User: My starting design is an 81-residue minibinder against an HPt domain-containing protein from Pseudomonadota.

Target: MANSKHKQLDAINLSHGARVLGDEKTAKDLLAMFIQKLPIYQDEIHGHVAKQRFLELKEAIHGLKGATCYTSTPLLHAKVGEIDAFLSSNQFAIAPRETEKQQLVKLIAAMDHHIDDLQAHYEILIKS

Starting design: PLSEEEKEEIRRLIEIVEEYLRRIEREGPSEDFERLRRALLYILENIEEALDNESPDLYEEVDPIDDFLELIEELIDRIEQ

Predicted complex (target, then binder):
């Protein structure tokens, strides 16, 4: 199956998170805290993209990658990792051209969609 | 192999996790702290493995975890209340 980006990784995977962290309650608590911080990360990232502050953007994306290491959000972690790698590529780091800047905007838009999806999954999770 | 700077960064991360473990032990017995202690010991093992093996791949996985450790500190704060 040649899968789209969404079907191979879950937005939330608490079974994996609990196995890694040794406890489901700890995994849920860290996920909840991370969800509350997402708008802060998004505002920072969007601001850096809009002002073309690419060094600061790289730092913010790197921080978000680290924050998602153990938050039971494998899809977002993978997507942020793609952006981190893209920002660190030689072509972007030396002198991003308009095509690289347009690709960055697409990557950030995809990240935003995955964040929306994560928040929707989280809303369902806390109602059950 | 890892550079001396990379190894120093991993040692700093080890010290942070060890400090959180000491802080939890000072609080006395608690189910919430016992659960968190197990998670921290697992994370510590992963960080130590990156240093012991001097693995660039493992380093890439543990290097960015500062922000996650901040979430852990906030969780410790919540349990202490």
């Amino acid at each position: 199956m040649a899968n789209s980006k969404h079907k191979q990784l879950d937005a939330i995977n608490l079974s994996h998170g609990a196995r890694v962290l040794g406890d489901e309650k700890t995994a849920k608590d860290l996920l909840a805290m991370f969800i509350q911080k997402l708008p802060i990360y998004q505002d920072e990232i969007h601001g850096h993209v809009a002002k073309q502050r690419f060094l600061e953007l790289k730092e913010a994306i790197h921080g978000l990658k680290g924050a998602t290491c153990y938050t039971s959000t494998p899809l977002l972690h993978a997507k942020v990792g793609e952006i981190d790698a893209f920002l660190s590529s030689n072509q972007f780091a030396i002198a991003p051209r308009e095509t690289e800047k347009q690709q960055l905007v697409k990557l950030i838009a995809a990240m935003d969609h995955h964040i929306d999806d994560l928040q929707a999954h989280y809303e369902i999770l806390i109602k059950s | 192999p890892l550079s001396e700077e990379e190894k120093e960064e991993i040692r700093r991360l080890i010290e942070i996790v060890e400090e959180y473990l000491r802080r939890i032990e000072r609080e006395g017995p608690s189910e919430d702290f016992e659960r968190l202690r197990r998670a921290l010991l697992y994370i510590l093992e992963n960080i130590e493995e990156a240093l012991d093996n001097e693995s660039p791949d493992l380093y890439e996985e543990v290097d960015p975890i500062d922000d996650f450790l901040e979430l852990i500190e906030e969780l410790i704060d919540r349990i202490e209340q």

How does it sit?

Reply: Binder helix 4 lays F68, L71, I72 and L75 across a largely hydrophobic patch around target L30, M33 and F34. Helix 2 rests A39, Y42 and I43 on target L21, V20 and Y70, and the loop before helix 4 meets target H62, G66 and C69. All structures and effects here are computed from predicted interfaces, not measured. Each mutant is built on and compared with the template, the best design so far.

User: Is I43R worth pursuing for binding?

Reply: No, it is predicted to bind far worse. Binder I43 lies against target Y70, whereas the arginine mutant cannot be placed reliably. A long, charged side chain probably suits this nonpolar contact poorly.

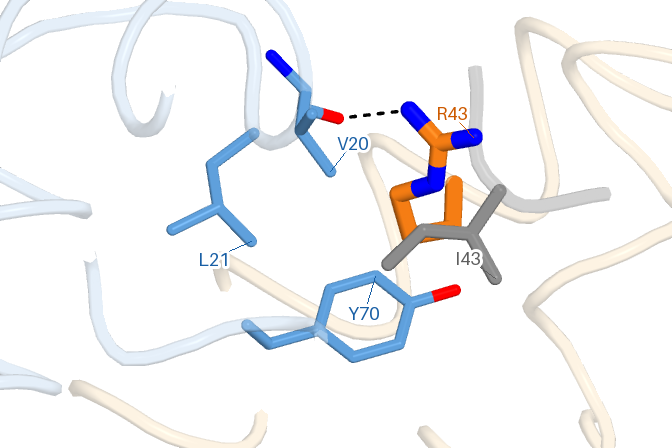
Binder I43R beside target V20, L21 and Y70, with the old side chain gray, the new one orange and target residues blue. These views use one predicted model apiece and draw its polar contacts as dashes; the text goes by what most predictions agree on, which may be fewer bonds.

User: Is E61W/D63N/E74N expected to bind less well than the template?

Reply: Yes, it is predicted to bind much more weakly. In the template, binder E61 grazes target C69, D63 hydrogen-bonds to target H62, and E74 touches target M33 and forms a salt bridge with target K37. The mutant has no dependable pose. Losing the salt bridge may matter, but the mutations' effects cannot be separated.

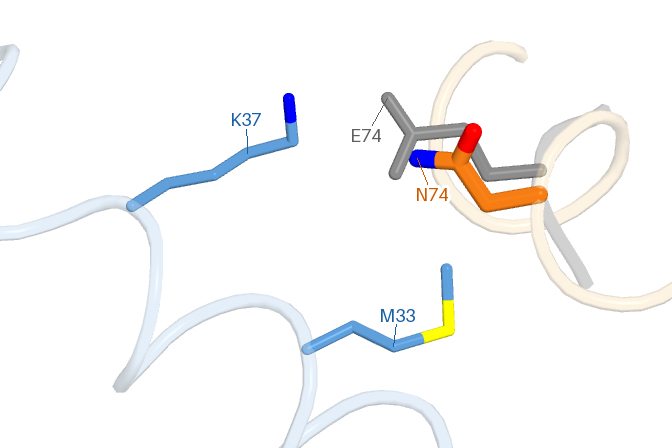
Binder E74N near target M33 and K37, with the mutant laid onto the template's pose.

User: Quick sanity check on Y42N: gain, loss, or wash?

Reply: A predicted gain. Binder Y42 leans on target V20, while the smaller asparagine hydrogen-bonds to that residue's backbone. Binder R38 also picks up packing against target G22, and binder D67 against target Y41. A short polar group seems a better partner here than a bulky ring. Y42N joins the template.

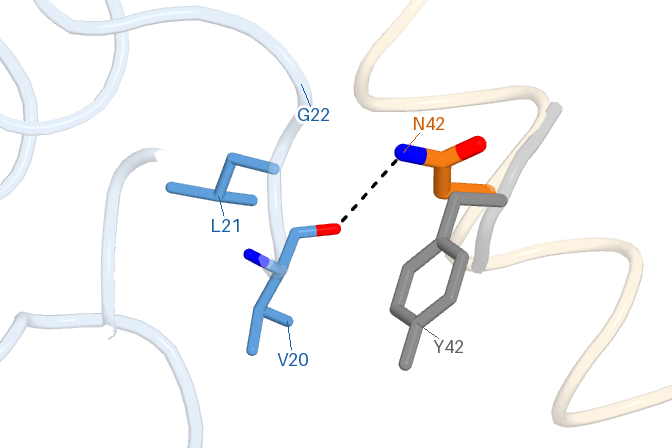
Binder Y42N with target V20, L21 and G22.

User: Is binding gained or reduced with L75K?

Reply: Gained, in the prediction. Binder L75 contacts target D29, L30 and M33. Lysine gives up L30 but still lies along the other two and forms a salt bridge with D29. That pairing apparently outweighs the like charge of nearby target K25. L75K is carried forward.

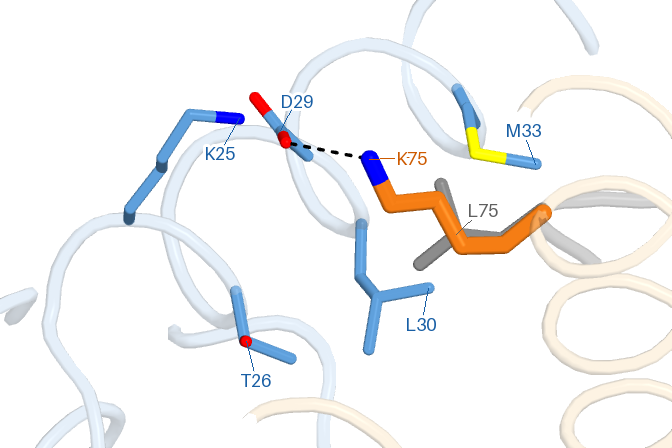
Binder L75K among target K25, D29, L30 and M33.

User: Is E61P worth pursuing?

Reply: No, it is expected to bind worse. Binder E61 only brushes target C69, and proline makes no lasting contact. Binder I43 gains contact with target L21, but binder D63 loses its hydrogen bond to target H62. Proline in helix 3 may disturb the neighboring loop.

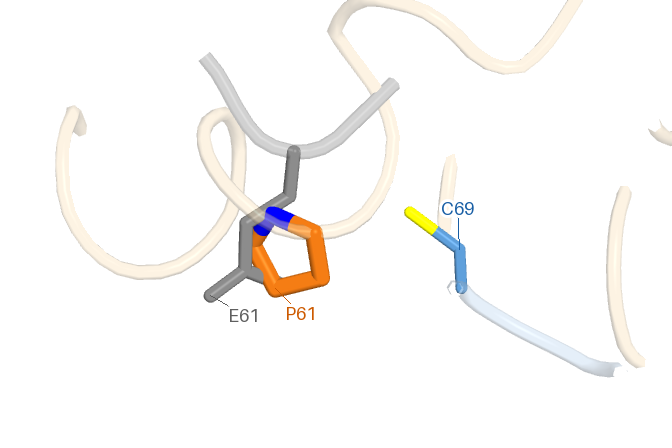
Binder E61P near target C69.

User: Would P1G/E61P/P64D be expected to bind less well?

Reply: No, comparable binding is expected, and the template stays. Binder position 1 has no stable contact either way, while P61 now hydrogen-bonds through its backbone to target Y70. Binder P64 rests on target H62 and G66; aspartate keeps H62 and bonds to the backbone of target G63. Binder I65 and F68 add contacts with target Y70 and L21, respectively. Since E61P alone is unfavorable, P64D plausibly compensates.

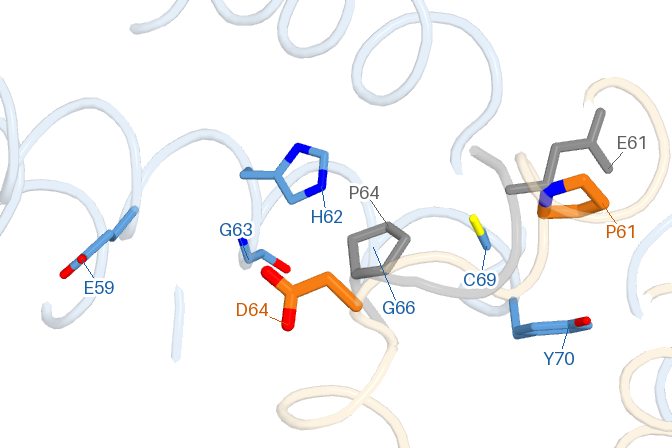
Binder P64D and E61P with target H62, G63, G66, C69 and Y70.

User: Quick check on R35N/I72V/K75F: gain, loss, or wash?

Reply: A large predicted loss, with no trustworthy placement. The mutations remove the salt bridges from binder R35 to target D23 and from binder K75 to target D29, and shorten the side chain against target L30. Any of these could contribute.

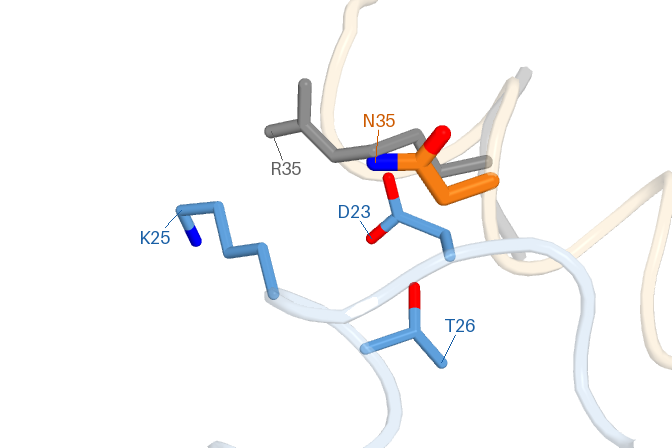
Binder R35N near target D23, K25 and T26, with the mutant overlaid on the template's pose.

User: Is binding gained or reduced with F68L/L71Q/R78T?

Reply: Sharply reduced, as modelled. In the template, binder F68 nestles against target L30, Y70 and T71, and binder L71 against target M33, F34 and K37. Binder R78 touches target M33 and hydrogen-bonds to target Q36. The mutant's pose is uncertain, but a smaller, more polar face probably covers this patch poorly.

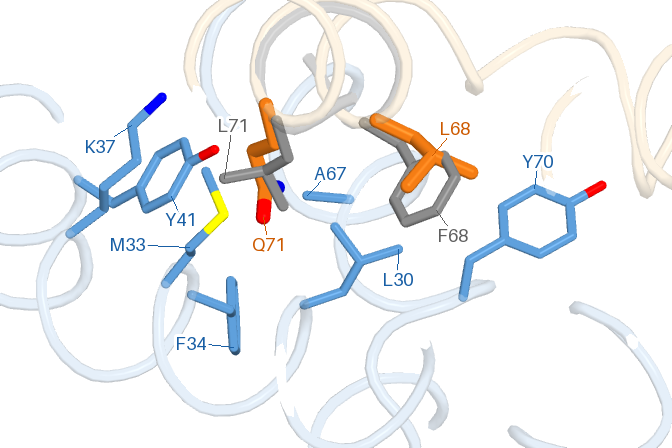
Binder L71Q and F68L with target L30, M33, F34, K37 and Y70.

User: Is A39Q worth pursuing?

Reply: No, predicted binding is far worse. The methyl group of binder A39 sits against target L21, and no convincing arrangement emerges with glutamine. The spot may be too tight or too nonpolar for it.

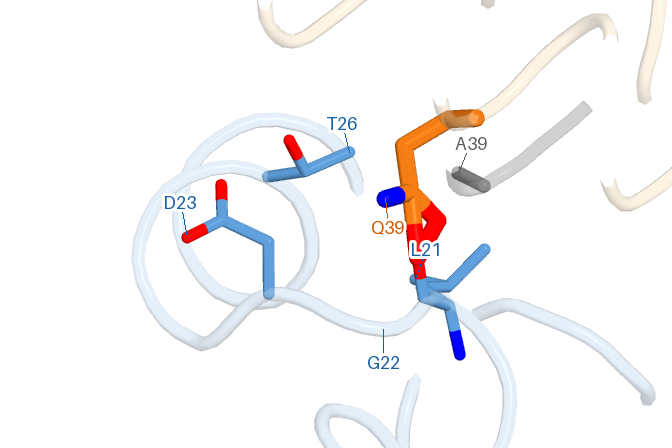
Binder A39Q beside target L21, G22, D23 and T26.

User: Is P64D/R78K expected to show weaker binding?

Reply: No, its predicted binding is similar to the template's. Binder D64 keeps proline's contact with target H62 but not G66. Binder K78 loses arginine's hydrogen bond to target Q36 and only skims target M33. New packing of binder I65 on target Y70 and binder F68 on target L21 may balance those losses. Neither mutation is kept.

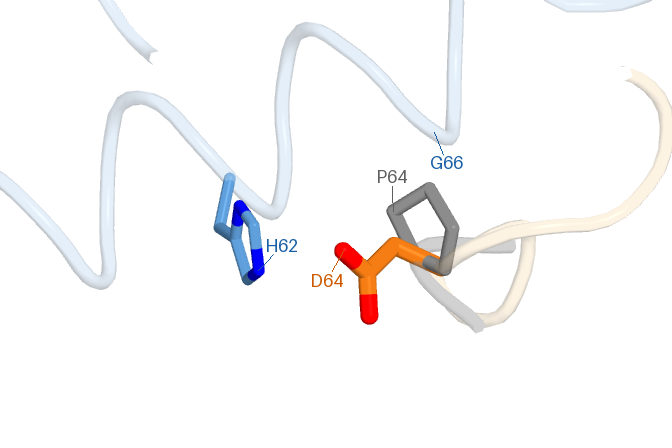
Binder P64D with target H62 and G66.

User: R35W/I43Q/K75N: gain, loss, or wash?

Reply: A large computed loss, and the binder's position is unresolved. The charges that pair with target D23 and D29 are gone, and a polar amide replaces the isoleucine against target Y70. This fits the earlier mutants at these positions without singling out a cause.

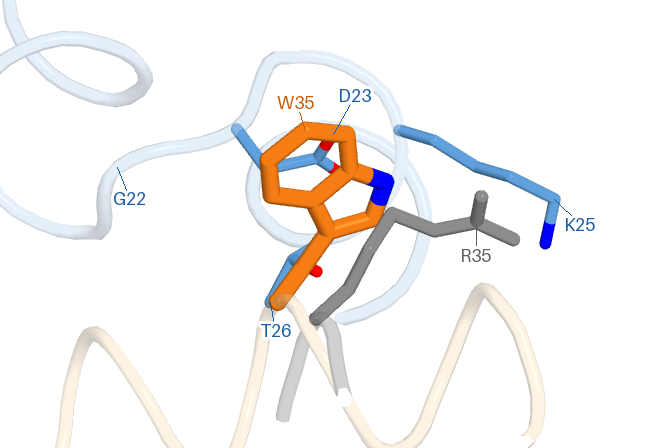
Binder R35W near target G22, D23, K25 and T26, with the mutant superimposed on the template's pose.

User: Is binding gained or reduced with L36F/D63S/F68S?

Reply: Greatly reduced, by prediction. In the template, binder L36 just reaches target T26, D63 bonds to target H62, and F68 sits among target L30, Y70 and T71. Replacing that ring with a small hydroxyl group is a plausible cause, though the other mutations and an unreliable pose leave this open.

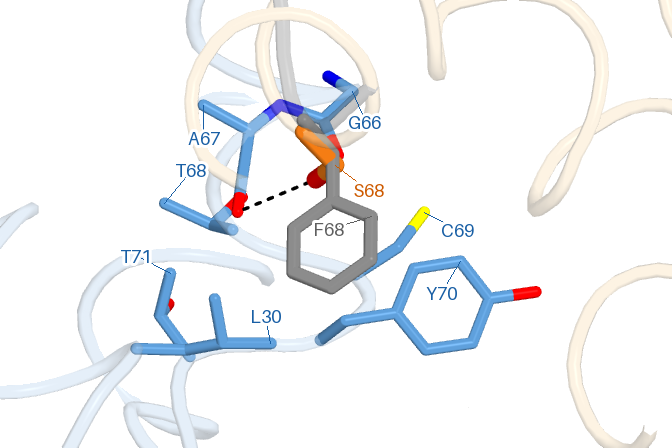
Binder F68S with target L30, A67, Y70 and T71.

User: Is I65A/L71I worth pursuing?

Reply: Yes, it is predicted to bind better. Binder I71 keeps leucine's contacts with target M33, F34 and K37. Binder A65 gives up isoleucine's packing on target C69 and lightly touches target H62 and G66.

The loop seems to resettle: binder P64 leaves target H62 and G66 for Y70, which also gains a hydrogen bond with the backbone of binder V62. Binder I43 reaches target L21, while binder D67 loses its hydrogen bond to target Y41. The smaller alanine may permit this shift, but neither mutation is tested alone. Both enter the template.

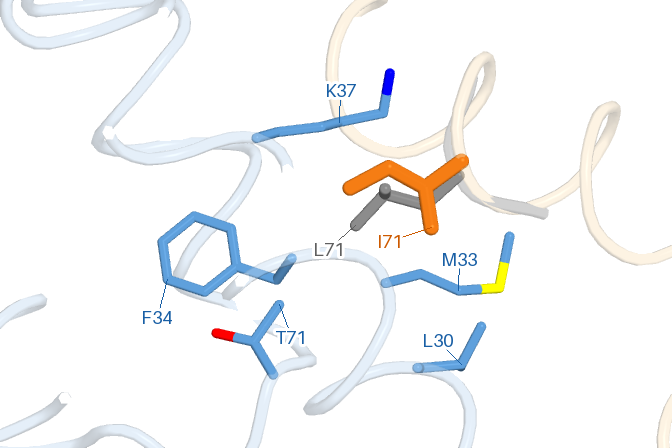
Binder L71I among target L30, M33, F34 and K37.

User: Would D63S/D67P/I72L be expected to bind less well than the template?

Reply: No, it is predicted to bind better. Binder S63 drops aspartate's hydrogen bond to target H62 and grazes target G66 and C69. Binder P67 retains the packing on target Y41 and G63, and binder L72 that on target L30. The backbone of binder E60 gains a hydrogen bond to target H77, while binder I43 leaves target L21. Proline might steady the start of helix 4, but the gain belongs to the set, and all three are kept.

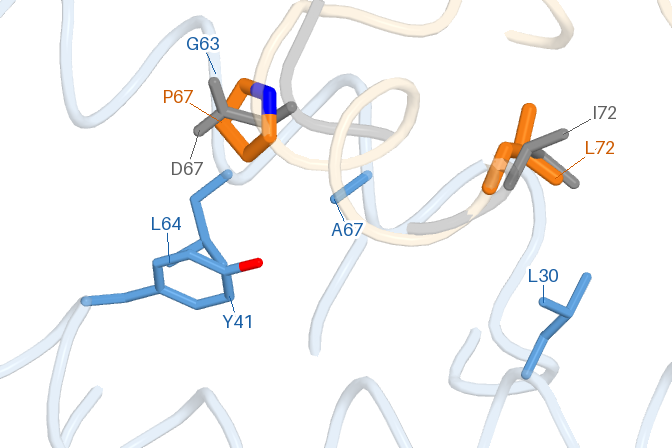
Binder D67P and I72L with target L30, Y41 and G63.

User: Quick check on E61P in this template: gain, loss, or wash?

Reply: A large predicted loss. The faint contact with target C69 again disappears, and binder E60 loses its backbone bond to target H77. Binder N42 and I43 gain contacts with target L21, evidently too little to compensate. Proline restricts the backbone and lacks an amide hydrogen, so it may distort this part of helix 3.

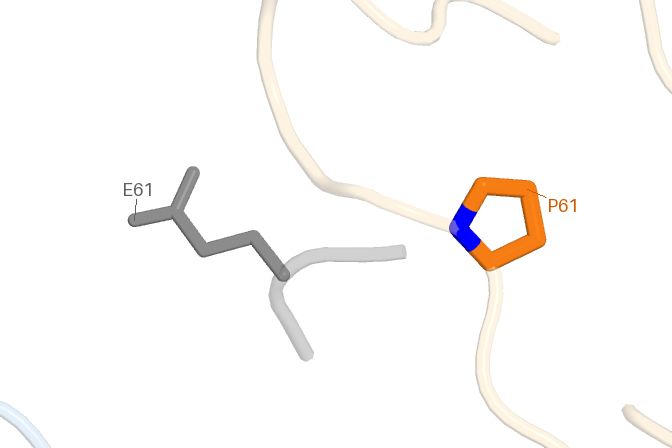
Binder E61P, with the old binder laid onto the new pose and no target residue close enough to draw.

User: Is binding gained or reduced with P64D alone?

Reply: Much reduced, in the prediction. Binder P64 now rests on target Y70, and aspartate trades that for packing and a hydrogen bond with target H62. Hydrogen bonds from binder E9 to target H62 and from binder E60 to target H77 vanish. New packing on target L21 and A67, and relief of a like-charge approach to target D84, apparently fall short. The earlier mutants containing P64D may tolerate it because their loop sits differently, though they also carry other mutations.

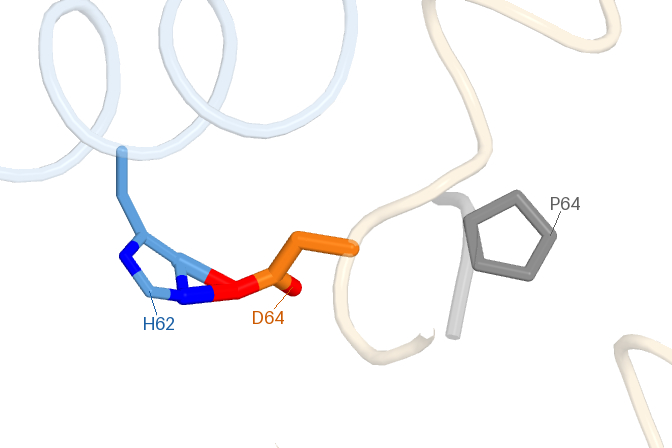
Binder P64D near target H62, with the old binder laid onto the new pose.

User: Is P1G worth pursuing?

Reply: Not for binding, which is predicted to be about the same. Neither residue at the binder's N-terminus holds a contact with the target, so the template stays.

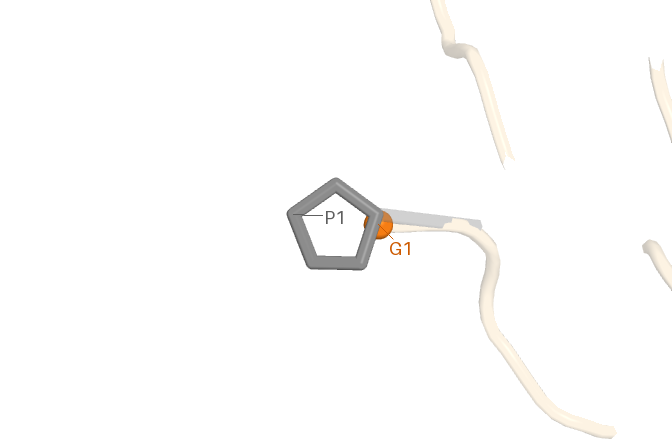
Binder P1G, with no target residue near enough to draw.

User: Which design is best overall?

Reply: The one carrying Y42N/D63S/I65A/D67P/L71I/I72L/L75K. Its interface is modelled with confidence, and its predicted binding is far better than the starting design's.

Final design: PLSEEEKEEIRRLIEIVEEYLRRIEREGPSEDFERLRRALLNILENIEEALDNESPDLYEEVSPADPFLEILEEKIDRIEQ

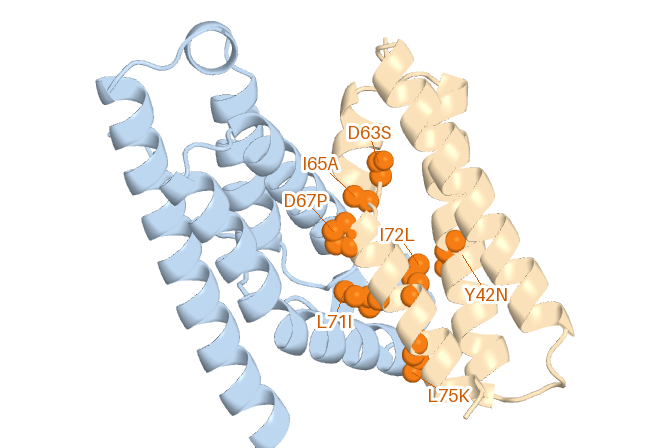
The whole final complex, with the target pale blue, the binder pale orange and side chains that differ from the start as orange spheres.

User: What does this target want from a binder?

Reply: The predictions favor a hydrophobic center, with binder F68, I71 and L72 covering target L30, M33 and F34. Beside it, they favor small A39 against target L21 and nonpolar I43 against target Y70. Polar residues suit the edges: binder K75 pairs with target D29, binder E74 with target K37, and binder N42 with the backbone of target V20. Around the binder's loop, they favor P64 on target Y70, flanked by small S63 and A65 and followed by P67, although those three are supported only in combinations.

They disfavor glutamine at binder position 39, arginine at 43, proline at 61, and aspartate at 64 once that position rests on target Y70. Combinations that shrink binder F68, or strip the charges from binder R35 and K75 together, are also best avoided.